# Design review: a minibinder against YejG

The target is the uncharacterized protein YejG from Escherichia coli O6:H1.

Target sequence: MTSLQLSIVHRLPQNYRWSAGFAGSKVEPIPQNGPCGDNSLVALKLLSPDGDNAWSVMYKLSQALSDIEVPCSVLECEGEPCLFVNRQDEFAATCRLKNFGVAIAEPFSNYNPF

Starting binder sequence: SYVNMSEAETEELRNKLEKILDAIQEFKNMNLSSRERRIAERAERKVISIARRLGKGMIRRRDIILVNKMLDVVEAGSDGIFDEIEALL

A model of the two together, with the target as the first chain:
């Protein structure tokens, strides 16, 4: 029995776009302060990916999004699977994954109370 | 037509949607009847649909009304909660 409730993803700081002629299959990073547009992609990555299990988890997450008609793709990024969604859908995707039992990791705060 | 929303209004609606989805997740962790599970799943799909509209800037007045009513229902937690949720769908 595989439980997605222990999976943790985080949003990569880099935004992406589809490579020309390769929509759905290949992405490229958008340069800093790239063009204003709602068609950019955000990438979600497993915090502790583990080989073929990481791909299996990401495909399950992609199915969870497809079930609510949120377009997404699982593509390799630096040897690891990433789940790509349109930036406009980031909030809805985050909501769906949390409701599916997946945690969304936040960066550590720069504030240190000690 | 679509409602013009300030940044503060947009954030408030996000928070309400998250609270409702948190409540739905709690329901799905319960031992629900088939009917109750179906209602929870319909509510989830409806709320996620509104979340997608929010990300696209396509929120309608009726979306705001539905979210406010559904939040009131889940926060009240009455014994008839699933009947009340179903009536909103």
């Amino acid at each position: 029995m595989t439980s997605l409730q222990l999976s943790i993803v985080h949003r990569l700081p880099q935004n992406y776009r589809w490579s020309a002629g390769f929509a759905g299959s290949k992405v490229e990073p958008i340069p800093q302060n790239g063009p204003c547009g709602d068609n950019s992609l955000v990438a979600l990555k497993l915090l502790s990916p583990d080989g073929d299990n990481a791909w299996s988890v990401m495909y399950k997450l992609s199915q969870a999004l497809s079930d609510i008609e949120v377009p997404c793709s699982v593509l390799e990024c630096e040897g690891e699977p990433c789940l790509f969604v349109n930036r406009q859908d980031e909030f809805a995707a985050t909501c769906r994954l949390k409701n599916f039992g997946v945690a969304i990791a936040e960066p550590f705060s720069n504030y240190n109370p000690f | 037509s679509y409602v013009n929303m300030s940044e503060a209004e947009t954030e408030e609606l996000r928070n309400k949607l998250e609270k409702i989805l948190d409540a739905i997740q709690e329901f799905k962790n319960m031992n629900l009847s088939s009917r109750e599970r179906r209602i929870a799943e319909r509510a989830e799909r409806k709320v996620i649909s509104i979340a997608r509209r929010l990300g696209k800037g396509m929120i309608r007045r009726r979306d705001i009304i539905l979210v406010n009513k559904m939040l009131d229902v889940v926060e009240a937690g009455s014994d008839g909660i699933f009947d009340e949720i179903e009536a909103l769908l």

All structures and binding changes here are computed predictions, not laboratory measurements.

## 1. L21->N + G55->A

In the starting binder, the first template, L21 rests against target C95 and G55 grazes target Q88. The mutations leave the binder's predicted hold about as it was, so neither is kept.

N21 still touches target C95 and adds hydrogen bonds to its backbone and to target N99. Binder A55 packs against target Q88, and binder D22 gains a salt bridge to target K98. These added contacts do not explain the tie.

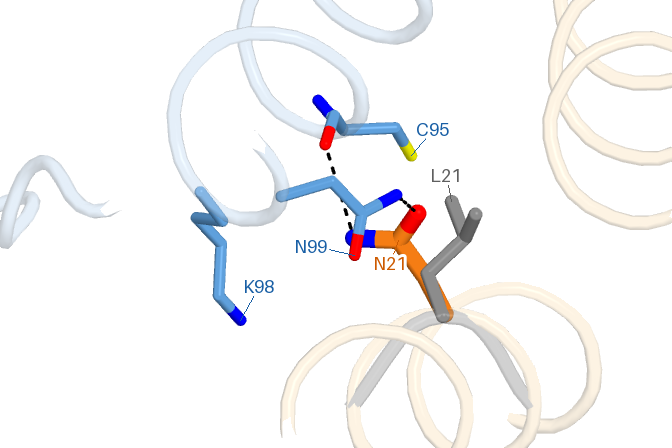
L21->N near target C95, K98 and N99, with the old binder overlaid on the new pose, the old side chain gray, the new one orange and target residues blue. Dashes in these pictures mark polar contacts in a single prediction; the text follows the consensus of the predictions, so the two can differ.

## 2. L21->N + K56->R

Binder L21 again starts against target C95, while binder K56 lies against target Q88. With these mutations, predicted affinity rises, and the variant becomes the template.

N21 makes the same hydrogen bonds as before, and binder D22 again pairs with target K98. R56 keeps the contact with target Q88 and adds a salt bridge to target D89. That charge pair may explain the gain, though the absence of G55->A could also matter.

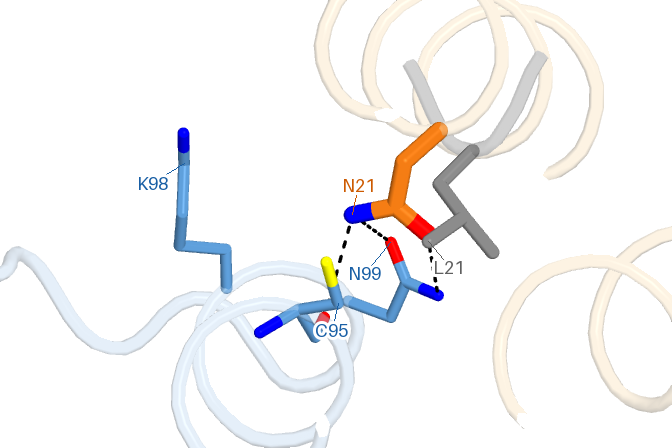
L21->N beside target C95, K98 and N99.

## 3. N21->L + E44->Q

Template N21 hydrogen-bonds to the target's C95 backbone and N99, while E44 bonds to target N99 and forms a salt bridge with target R96. This variant is predicted to bind slightly worse, and the template stays.

L21 offers only packing against target C95, and neutral Q44 merely brushes target R96 and N99. Losing the polar network probably accounts for the small cost, perhaps softened by a new salt bridge from binder E18 to target K98.

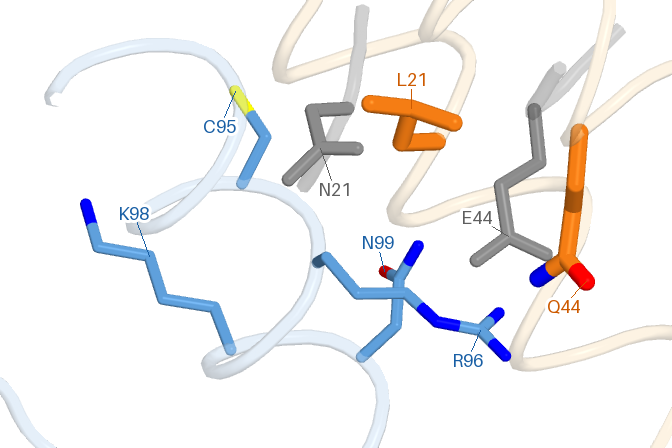
N21->L + E44->Q with target C95, R96, K98 and N99.

## 4. F27->L + R45->K

Binder F27 has no lasting contact with the target, and R45 only skims target D67 and I68. In predicted binding, a slight advantage goes to the variant, which becomes the template.

Neither L27 nor K45 engages the target consistently. The salt bridges from binder E44 to target R96 and from binder R52 to target D89 disappear, so the contacts do not explain the gain.

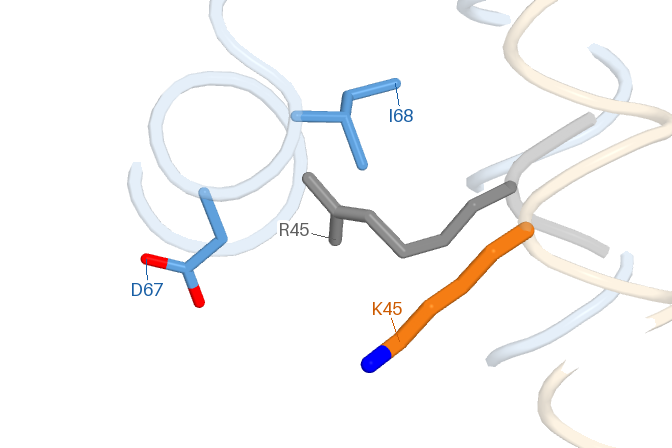
R45->K near target D67 and I68.

## 5. E18->F + I48->L

Binder E18 lies against target F91, and binder I48 sits among target I68, C95 and R96. The computed change in binding is a slight increase, and both mutations carry forward.

F18 covers target F91 and C95, while L48 keeps the same partners as isoleucine. Binder E44 regains its salt bridge to target R96, and binder R52 forms one with target E69. An aromatic ring plausibly suits the nonpolar patch better than glutamate, but neither mutation is tested alone.

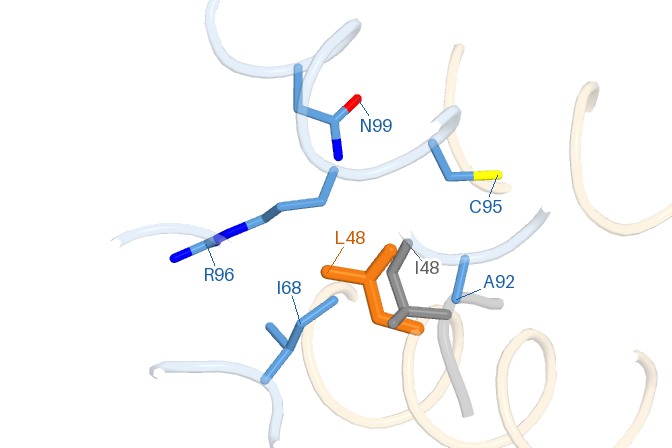
I48->L among target I68, A92, C95, R96 and N99.

## 6. Q25->T + A51->L

Template Q25 touches target N99, and A51 sits against target F91 and A92. The modelled grip on the target stays about the same, and the template is unchanged.

L51 extends to target C95, while the shorter T25 hardly reaches target N99. Binder L17 loses target F91, and binder F18 loses target C95. The larger residue at 51 seems to gain contact at its neighbours' expense.

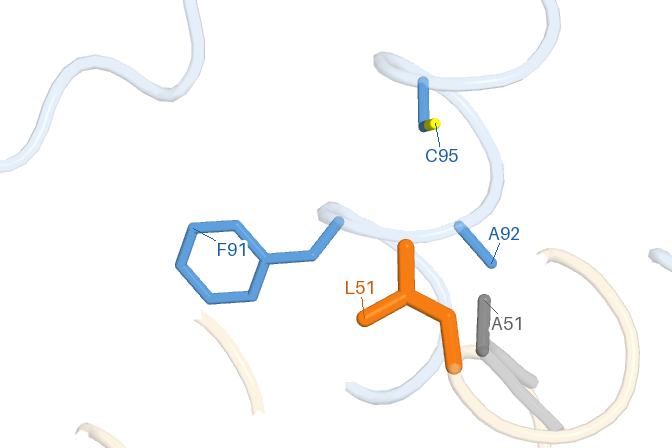
A51->L against target F91, A92 and C95.

## 7. G55->A + K69->R

Binder G55 lightly touches target Q88, and binder K69, on helix 3, has no regular target partner. When these mutations go in, predicted affinity falls sharply, and both are dropped.

A55 packs against target Q88 and hydrogen-bonds to it through its own backbone, while R69 stays out of contact. However, binder L17, F18 and D22 lose target F91, C95 and K98, respectively. The added methyl may shift how helix 1 sits, although variant 1 carries it without a net penalty in a different background.

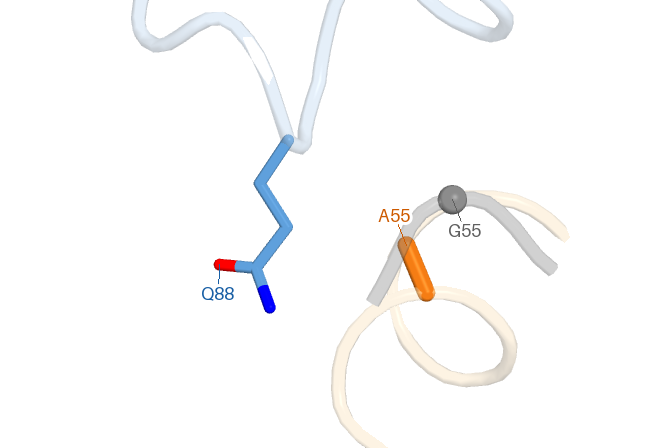
G55->A beside target Q88.

## 8. E44->T + L48->W

Binder E44 bonds to target R96 and N99, and binder L48 contacts target I68, C95 and R96. The variant is expected to bind worse than the template and is set aside.

T44 only rests against target N99, with no charge to pair with R96. W48 keeps leucine's partners, but binder R52 loses its salt bridge to target E69. Lost charge pairing, crowding by tryptophan, or both could be responsible.

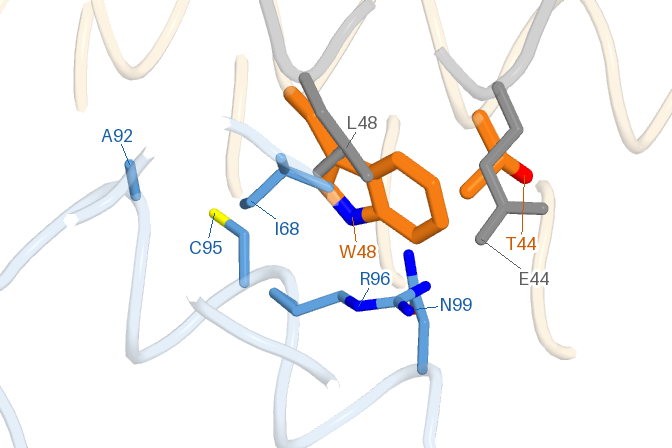
E44->T + L48->W with target I68, A92, C95, R96 and N99.

## 9. L27->F + V73->I

Neither binder L27, on helix 1, nor V73, on helix 3, makes sustained target contact. Against the template, predicted binding is a tie, so neither mutation is adopted.

Both new side chains also stay off the target, which probably explains the tolerance, although binder L48 loses touch with target I68.

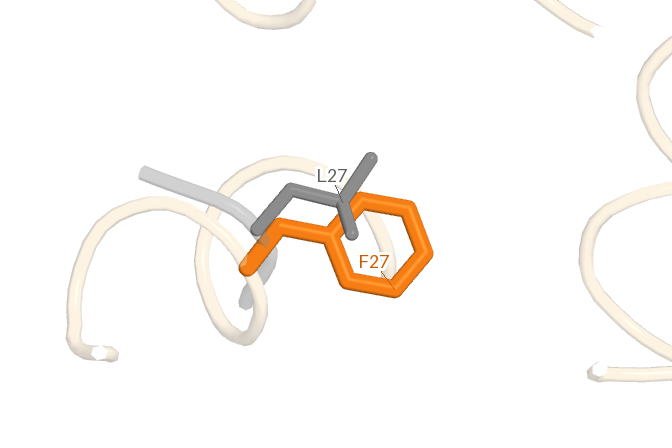
L27->F, with no target residue close enough to draw.

## 10. A51->V + G55->T

Template A51 nestles against target F91 and A92, and G55 just reaches target Q88. The predicted change in binding is a large decrease, and the template stands.

V51 and T55 keep those contacts, but binder R14 and L17 lose target F91, and binder F18 loses target C95. Two beta-branched side chains, bulky close to the backbone, may wedge the binder away from this patch.

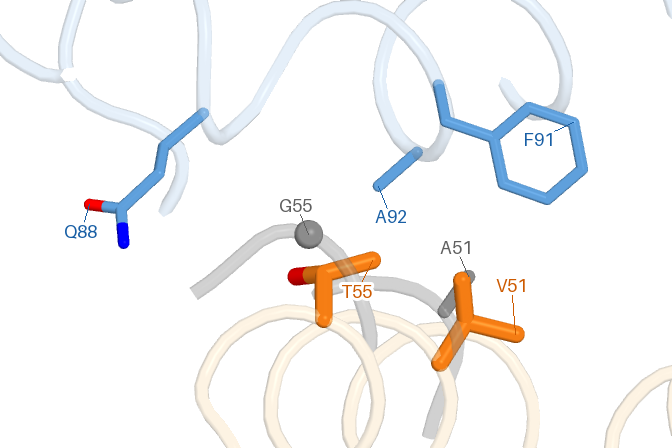
A51->V + G55->T facing target Q88, F91 and A92.

## 11. Q25->T + G55->A

Binder Q25 leans on target N99, and binder G55 makes glancing contact with target Q88. Together the mutations leave the predicted hold much looser, and neither is kept.

T25 hydrogen-bonds to target N99 and A55 packs against target Q88, but binder E44 loses its bonds to target R96 and N99. Each mutation also appears in a tied variant, so context matters. Still, every large drop includes a replacement of G55, suggesting that this template has little room there.

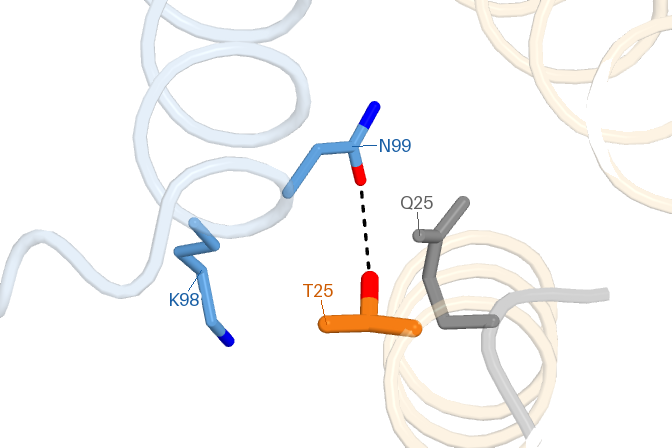
Q25->T near target K98 and N99.

## 12. R14->Y + A51->Y

Binder R14 and A51 both touch target F91, and A51 also meets target A92. With tyrosine at both positions, computed affinity falls, so the template remains.

Both tyrosines keep the old contacts, with Y14 adding target F114 and Y51 adding target C95. Meanwhile, binder L17 and F18 lose target F91, and F18 also loses target C95. The rings may displace packing that matters more than what they add.

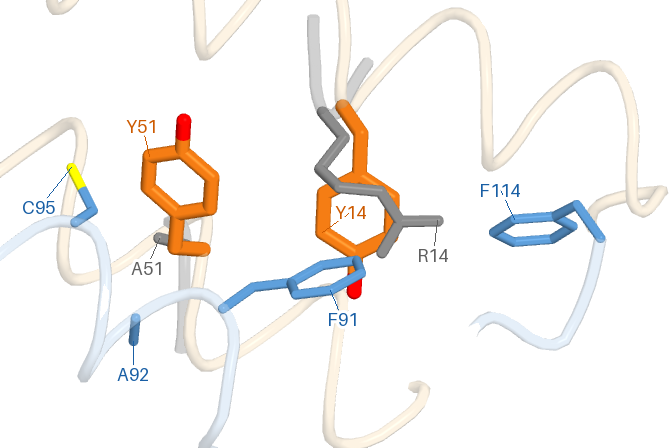
R14->Y + A51->Y with target F91, A92, C95 and F114.

## 13. L48->M + L54->M

Template L48 lies among target I68, C95 and R96, and L54 touches target F91. This variant binds worse in the prediction and is not carried forward.

The methionines reach the same residues, but binder E44 loses its salt bridge to target R96, and binder R56 loses its hydrogen bond to the target's E69 backbone. Flexible methionine may support the surrounding contacts less well than leucine.

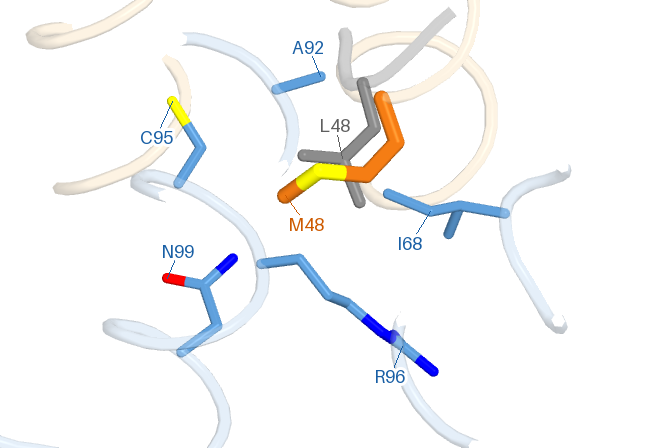
L48->M among target I68, A92, C95, R96 and N99.

## 14. F18->L + K19->R

Binder F18 spans target F91 and C95, while K19 has no stable target contact. Variant and template come out about even in predicted binding, and the template is retained.

L18 keeps target F91 but not C95, and R19 remains unengaged. A smaller hydrophobic residue therefore appears adequate at position 18.

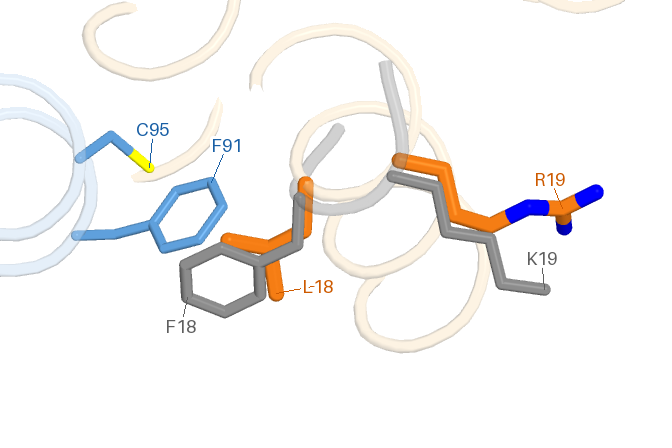
F18->L + K19->R near target F91 and C95.

## The best design and what the predictions favor

Variant 5 is the best overall. It carries E18->F + L21->N + F27->L + R45->K + I48->L + K56->R and is predicted to bind far better than the start, with a confidently modelled interface.

Final binder sequence: SYVNMSEAETEELRNKLFKINDAIQELKNMNLSSRERRIAERAEKKVLSIARRLGRGMIRRRDIILVNKMLDVVEAGSDGIFDEIEALL

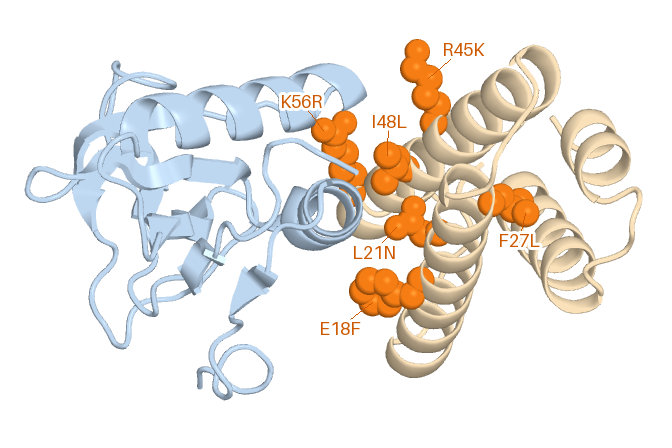
The final complex, with the target pale blue, the binder pale orange and side chains that differ from the start as orange spheres.

The predictions favor a binder that surrounds target F91 and the neighbouring A92 and C95 with mostly nonpolar packing. Binder R14, L17 and F18 supply this from helix 1, and L48, A51 and L54 from helix 2. Phenylalanine or leucine appears suitable at 18, and leucine at 48 and 54.

Around that patch, they favor complementary polar side chains. Binder N21 and E44 hydrogen-bond to target N99, and the binder's acidic D22 and E44 pair with target K98 and R96. Its basic R52 and R56 pair with target E69 and D89 and bond to the backbone of the target loop at I68 and E69.

Because mutations come in pairs, single-position preferences remain inferences. The predictions favor keeping glycine at binder position 55, glutamate at 44 and alanine at 51, where leucine also seems tolerated. They disfavor variants with valine or tyrosine at 51, or tryptophan or methionine at 48, even when those variants pick up new contacts elsewhere.